A nanobody against an Immunity protein 63 domain-containing protein

The starting design is a 121-residue nanobody that rests mainly its CDR2 and CDR3 loops against helices and loops of the target, an Immunity protein 63 domain-containing protein from Eubacteriales.

Target sequence: MLDTRYYEGYEGEGEVKVWSEENGNEDGIVIWIGFFNTILEGCFSSEFQKNGIIECYFNQDGFYDEKWEMKYPHIVLEELKRFNEKLLDTRNEEIIKKSKEVVEQLVSFINMAVRNEKNIYVEYD

Starting design: QVQLVETGGGLVQPGGSLRLSCAASGFDFSKSVMGWARQVPGKGLEWVSYIYKETITAYQDSVKGRFTISRDNAKSTVYLQMNSLKPEDTAVYYCATVGGFSTGERPIRSWGQGTQVTVSS

Modelled complex:
Amino acid sequence: MLDTRYYEGYEGEGEVKVWSEENGNEDGIVIWIGFFNTILEGCFSSEFQKNGIIECYFNQDGFYDEKWEMKYPHIVLEELKRFNEKLLDTRNEEIIKKSKEVVEQLVSFINMAVRNEKNIYVEYD
Amino acid sequence: QVQLVETGGGLVQPGGSLRLSCAASGFDFSKSVMGWARQVPGKGLEWVSYIYKETITAYQDSVKGRFTISRDNAKSTVYLQMNSLKPEDTAVYYCATVGGFSTGERPIRSWGQGTQVTVSS
Repeated sequence: MLDTRYYEGYEGEGEVKVWSEENGNEDGIVIWIGFFNTILEGCFSSEFQKNGIIECYFNQDGFYDEKWEMKYPHIVLEELKRFNEKLLDTRNEEIIKKSKEVVEQLVSFINMAVRNEKNIYVEYD
Repeated sequence: QVQLVETGGGLVQPGGSLRLSCAASGFDFSKSVMGWARQVPGKGLEWVSYIYKETITAYQDSVKGRFTISRDNAKSTVYLQMNSLKPEDTAVYYCATVGGFSTGERPIRSWGQGTQVTVSS
């Protein structure tokens, strides 16, 4: 089952899906690309995280042209937990608030998928 | 329209230095992540360094301590100072930008045409 709360109201705009598959069903979170981009902005760090989502974001093949398999979810969890709203250029309080909620939901989803030994994918639509 | 123009490549002996420059236009430079990637012969594209704002800089392990990324927002220019160059640093170096945070659009990711760096005796 896909959680669409963070895409509702943005239909027709870009979306990022973070998901896993179980018995032919998709579980995950569908995120307006604006919230997703804000999250990544807040996760930049002077520590290099090879095989993380920030590196994927820089690669030409990232998740924008085809789905990306999160092979090292513990690295992505570390990146997400570094989210720092002080790094954000936006002053839109609703975007900041929703982006923080999405970070919490992503961490929860990724932890659960790892505990259940599921593969995790990121995909842009 | 986004334009990125790299300069400063060339042939240099091992242990030498080069400074790459990238002149940027067509986007909000000061709010963008700027970076350098390289295409090593026979390998895929790999990032080298990025800079966000004035204080967040990151480097891949193989260049840490030898390369320094910097930016001049007034000139919309990003630099890569490369010291103690090794033959394995031979590559085409590309300037890159990623911007467009907090929008409903795919982030703008753009590359320059690249500049060749050759480290050889």

All structures and binding outcomes here are computed predictions, untested by experiment. Numbering runs sequentially along each chain, without an antibody scheme.

Binder V33 and Y50 lie against target F44 and F58, while CDR3 reaches target N37, Y57 and Y64. Each trial changes the best binder so far, called the template.

Binder T57 makes a backbone hydrogen bond to target S46, F101 contacts target N37, E41, F44 and Y57, and T103 and G104 only graze the surface. Is T57Q+F101V+T103S+G104S likely to make the binder stickier? Yes, it is predicted to be stickier and becomes the template. Binder Q57 and V101 touch less, but the S103 backbone bonds to target N37 and S104 meets target W32. These gains may explain the result, though no change is isolated.

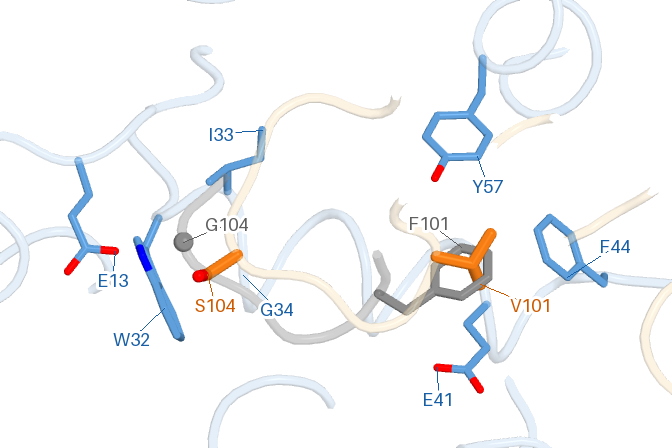
F101V and G104S near target W32, E41 and F44, with old side chains gray, new ones orange and target residues blue. Throughout, dashed lines are the polar contacts of just the one model drawn; some don't hold up in repeat predictions, and the text doesn't count them.

Consider S104T, where the serine rests on target W32. Does it raise, lower or preserve binding? It preserves predicted binding, and the template stays. Threonine keeps that contact, so its extra methyl seems to add little.

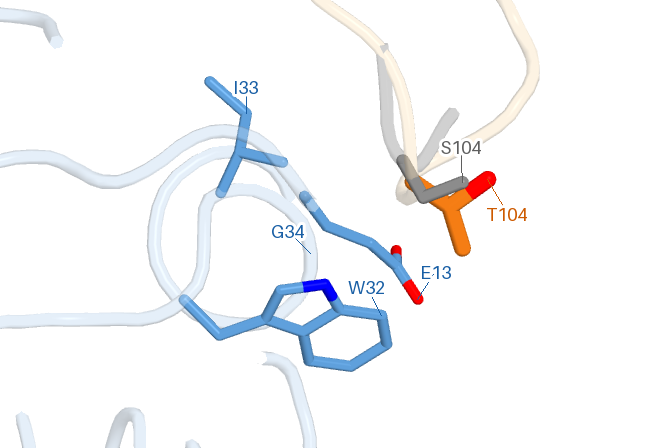
S104T beside target W32 and I33.

Binder Y52 hydrogen-bonds to target E41 and touches F44, S102 grazes target E41, S104 meets target W32, and R109 lies along target F58, N59 and Q60. If only improvements are worth making, does Y52R+S102G+S104G+R109T qualify? It doesn't; predicted binding falls. Binder R52 forms a salt bridge with target E41, but G104 loses target W32, one possible cost among several.

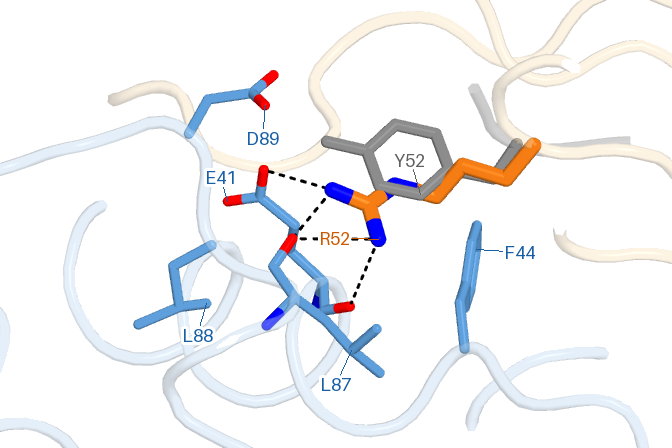
Y52R near target E41, F44 and L87.

Binder I56 sits against target F44, S45 and L87. Is I56V likely to tighten binding? No, predicted binding is about the same, and the template stands. Valine reaches the same residues, suggesting that the missing carbon is dispensable.

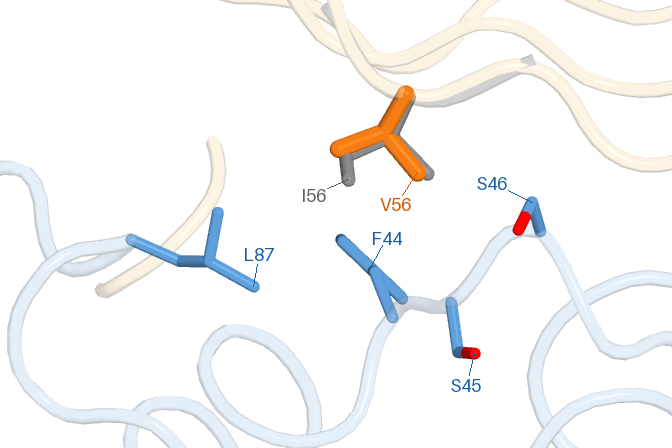
I56V beside target F44, S45 and L87.

Consider Y52G+G100F+S103Y+E105K. Binder Y52 bonds to target E41, and the other three bond through their backbones to target N37. Does binding rise, fall or hold? It is predicted to fall sharply. The variant cannot be placed reliably, so its contacts are unknown; removing a ring while crowding CDR3 plausibly spoils the fit.

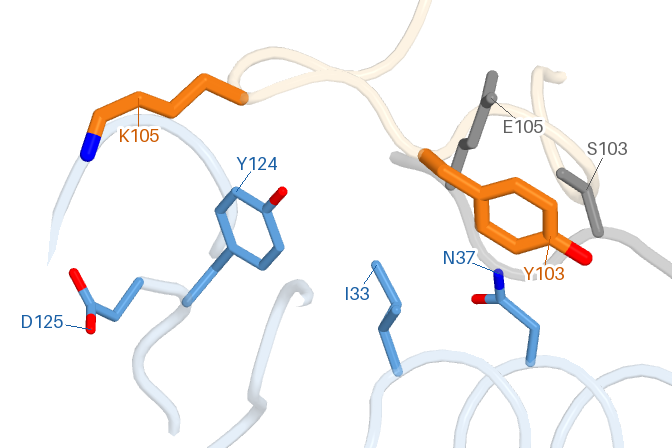
S103Y and E105K laid onto the earlier design's pose, near target I33, N37 and Y124.

Binder I56 touches target F44, S45 and L87, while R106 bonds to the target's Y64 backbone and pairs with its D65. Does I56F+R106W qualify as an improvement? It doesn't; modelled binding goes down. Binder W106 finds nonpolar neighbors, including target V16, I33 and F63, but loses both polar links, and F56 loses target F44. The new packing apparently cannot cover these losses.

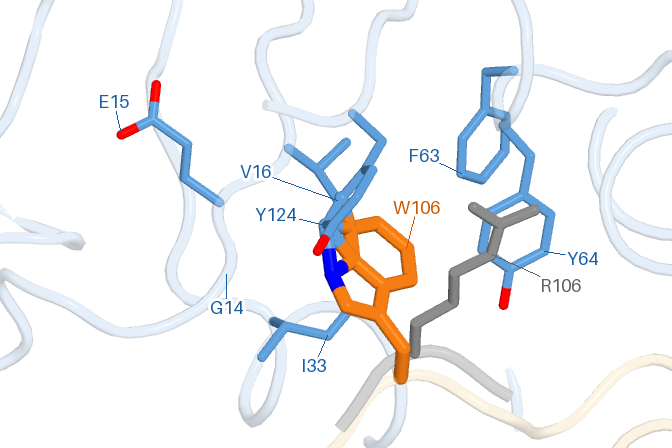
R106W among target V16, I33, F63 and Y64.

Binder R106 pairs with target D65, and R109 bonds to the target's N59 backbone. Is R106Y+R109W likely to be stickier? No, it is predicted to be far less sticky. Binder Y106 meets target I33 and Y124, and W109 meets target Y57, F58 and Q60. Neither keeps its arginine's polar bonds, a likely cost.

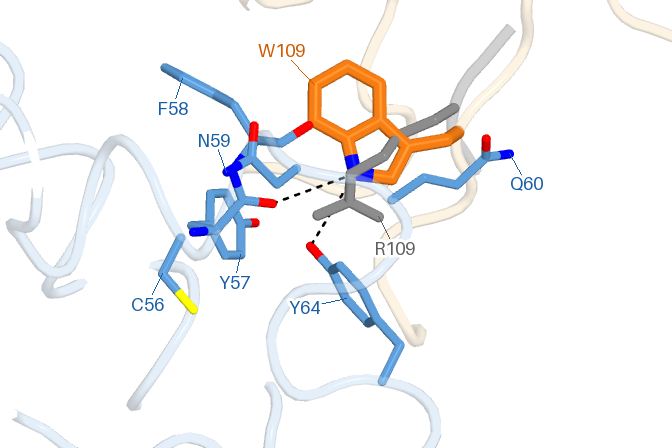
R109W near target Y57, F58 and Q60.

Consider Y52F+I56V+Y59F+S102F. Binder Y52 bonds to target E41, I56 rests on target F44, and Y59 and S102 make only glancing contact. Which way does binding go? Down, in the prediction. Binder F102 gains target E41, F44 and Y57 as V101 loses target F44, and F52 lacks the hydroxyl to bond with target E41. Since I56V alone is neutral, suspicion falls on the other changes.

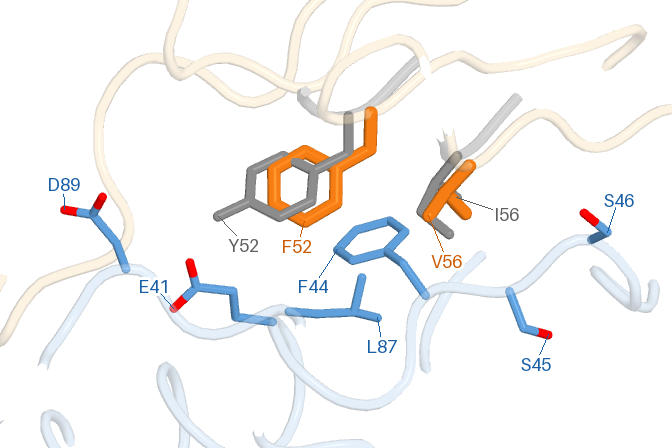
I56V and Y52F near target E41, F44 and L87.

Binder I56 covers target F44, S45 and L87. On a budget limited to improvements, does I56G qualify? It doesn't; expected binding drops. Glycine merely brushes target S45, suggesting that this spot needs a side chain to fill it.

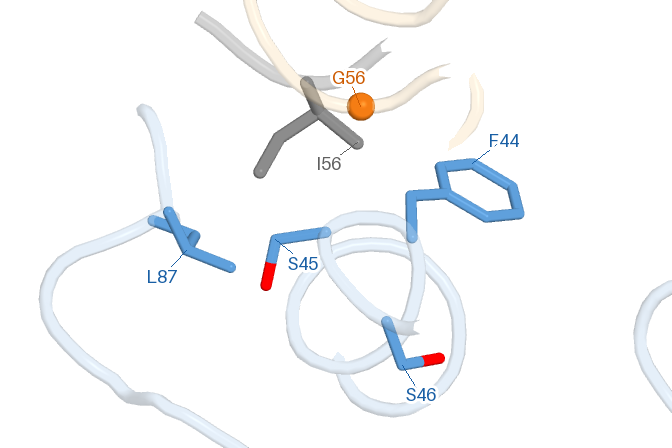
I56G beside target F44, S45 and L87.

Binder V98 leans on target Y57 and F58. Is V98I likely to strengthen the grip? No, predicted binding is essentially unchanged, and the template stays. Isoleucine retains only target F58, so the added bulk seems to buy nothing.

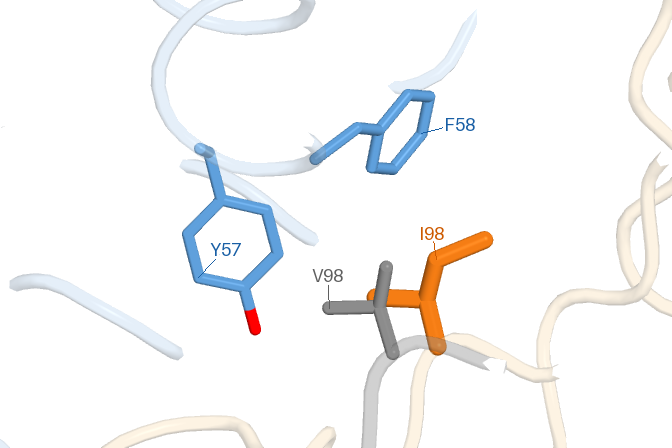
V98I beside target Y57 and F58.

Consider Y52H, where the tyrosine bonds to target E41 and rests on F44. Does it raise, lower or preserve binding? It lowers predicted binding. Histidine keeps target F44 and bonds to the target's L87 backbone, but loses E41. The smaller ring probably spans this site less well.

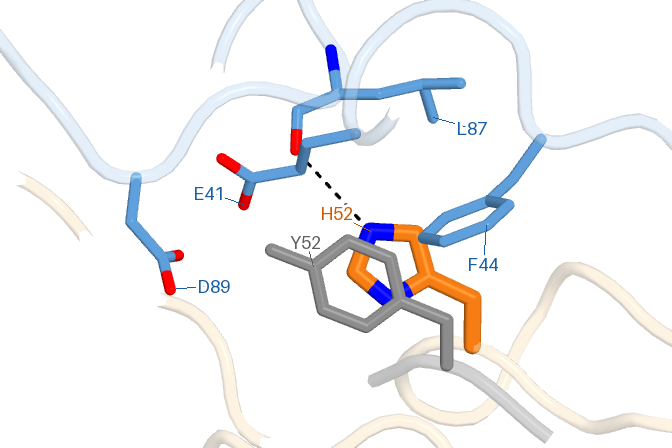
Y52H near target E41, F44 and L87.

Binder R109 lies along target F58, N59 and Q60, bonding to the N59 backbone. Does R109T count as an improvement? It does; predicted binding rises, and this becomes the template. Threonine bonds to the target's F58 backbone and touches Q60. Elsewhere, binder E46 pairs with target K50, and binder K53 with target E41 and D89, while binder K31 loses its salt bridge. A short polar residue may let the whole interface settle differently.

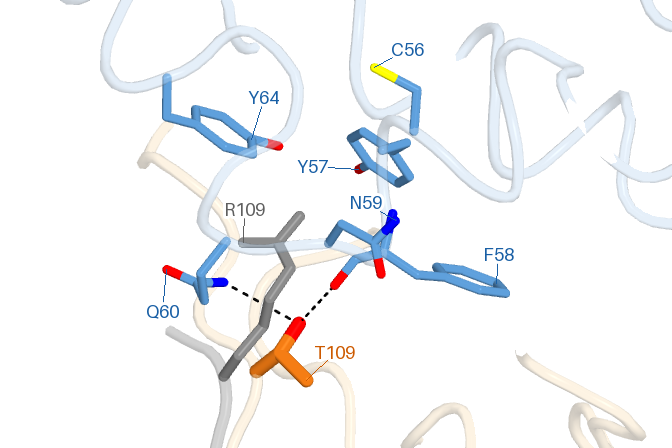
R109T near target F58, N59 and Q60.

Binder I56 contacts target F44, S45 and L87, while G99 has no lasting partner. Is I56T+G99T likely to be stickier? Yes, it is predicted to be stickier, and both changes enter the template. Binder T56 keeps target F44 and S45, T99 still lacks a partner, and the T109 backbone gains a bond to target Q60. The contacts do not reveal which change helps.

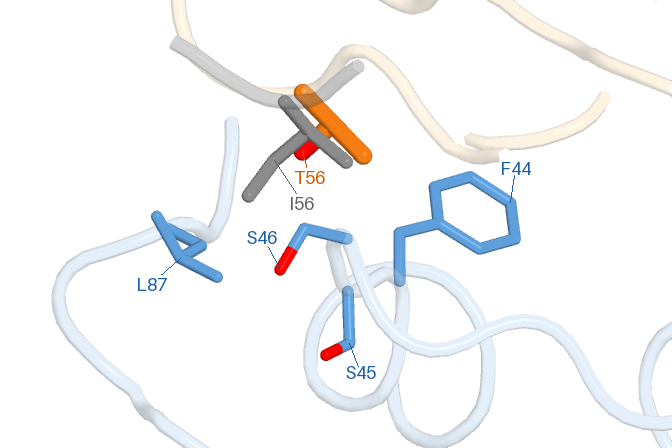
I56T beside target F44, S45 and L87.

Consider Y52R+K53H. Binder Y52 bonds to target E41, and K53 pairs with target E41 and D89. Does binding rise, fall or hold? Computed binding falls steeply. Binder R52 takes over both acids, while H53 scarcely reaches target D89 and T56 loses target S45. Relocating the positive charge appears a poor substitute for the original pair.

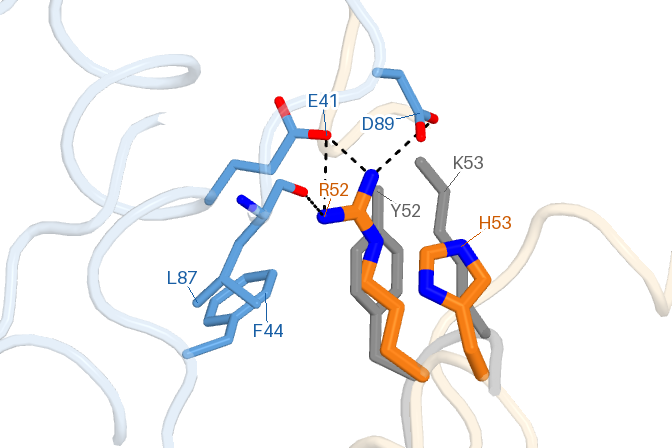
Y52R and K53H near target E41 and D89.

Binder V98 touches target F58, and T109 hydrogen-bonds to target F58 and Q60. If only gains count, does V98F+T109V qualify? It doesn't; predicted binding is far weaker. Binder F98 adds target Y57, but V109 loses both hydrogen bonds. Valine resembles threonine without its hydroxyl, which may matter, as may crowding by the new ring.

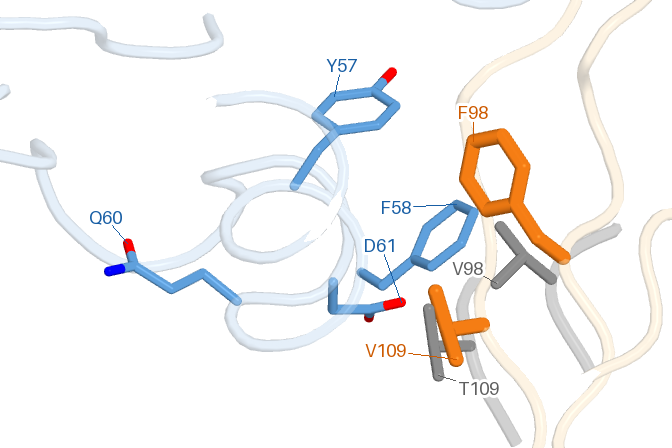
T109V and V98F near target Y57, F58 and Q60.

Binder Q57 skims target S46, and the G100 backbone bonds to target N37. Is Q57T+G100Y likely to tighten binding? No, it is predicted to loosen greatly. Binder T57 makes only faint contact, and Y100 loses the bond to target N37. A bulky side chain probably disturbs the loop shape that glycine allows.

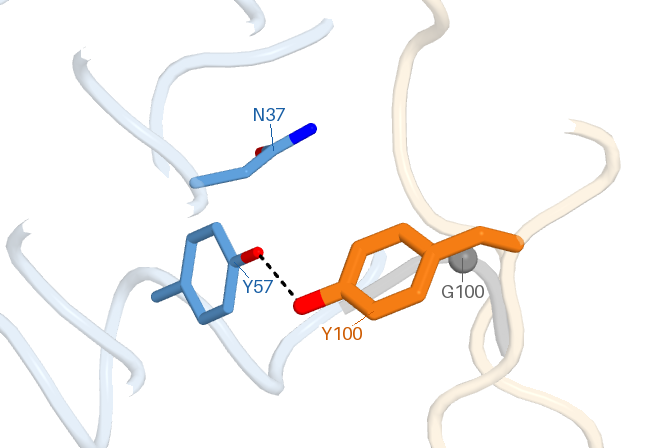
G100Y near target N37 and Y57.

Consider T56I+Q57T+V101F+S104G, which restores four starting residues. Binder T56 touches target F44 and S45, Q57 skims target S46, V101 meets target Y57, and S104 meets target W32. What happens to binding? It is predicted to decline. Binder I56 and F101 regain broader contacts, but G104 only grazes target W32 and T109 loses its bond to target Q60. Those losses may outweigh the extra packing.

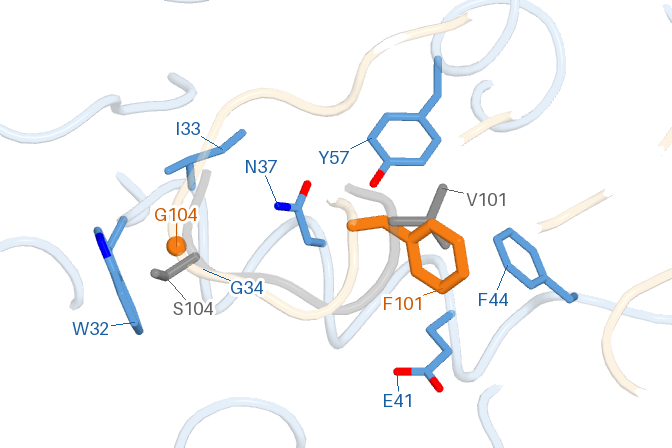
V101F and S104G near target W32, N37, F44 and Y57.

Binder G100 bonds through its backbone to target N37. Does G100K qualify as a gain? It doesn't; modelled binding drops sharply. Lysine loses that bond, and binder K53 loses its salt bridge to target E41. The tyrosine variant shares both losses, suggesting that this position needs glycine's small size or flexibility.

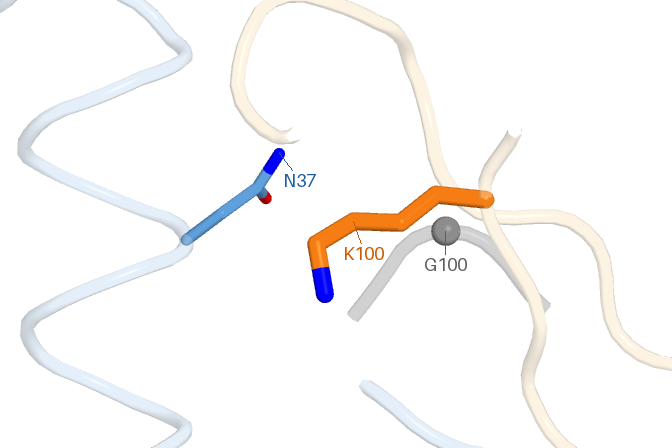
G100K beside target N37.

The best design carries I56T+T57Q+G99T+F101V+T103S+G104S+R109T. Its interface is confidently modelled, and its predicted binding is far better than the starting design's.

Final design: QVQLVETGGGLVQPGGSLRLSCAASGFDFSKSVMGWARQVPGKGLEWVSYIYKETTQAYQDSVKGRFTISRDNAKSTVYLQMNSLKPEDTAVYYCATVTGVSSSERPITSWGQGTQVTVSS

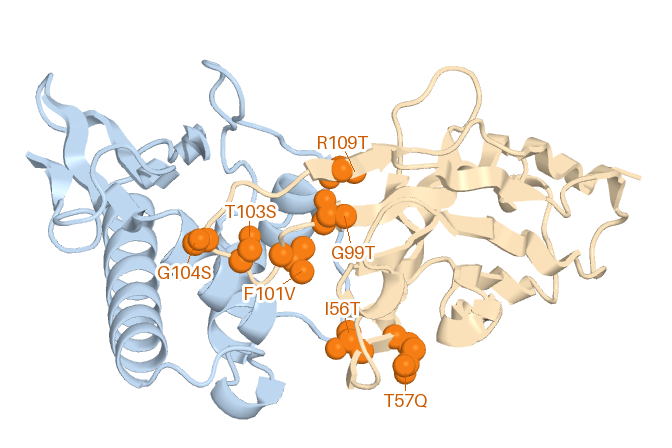
The final complex, with the target pale blue, the binder pale orange and side chains that differ from the start as orange spheres.

The predictions favor a binder that covers target F44, F48 and F58 with nonpolar and aromatic side chains, here V33, W47, Y50 and V98, although the first three are never varied. Beside this core, they favor binder Y52 and K53, offering a ring, a hydroxyl and a positive charge to target F44, E41 and D89. Binder position 56 suits a modest branched residue such as threonine, valine or isoleucine.

In CDR3, they favor backbone bonds from binder G100, S103 and E105 to target N37, serine or threonine at 104 against target W32, and threonine at 109 to bond with target F58 and Q60. They argue against replacing binder Y52 or G100 and against emptying position 56. Aromatics at binder 98, 106 and 109 also fare poorly, though only ever tried alongside other changes.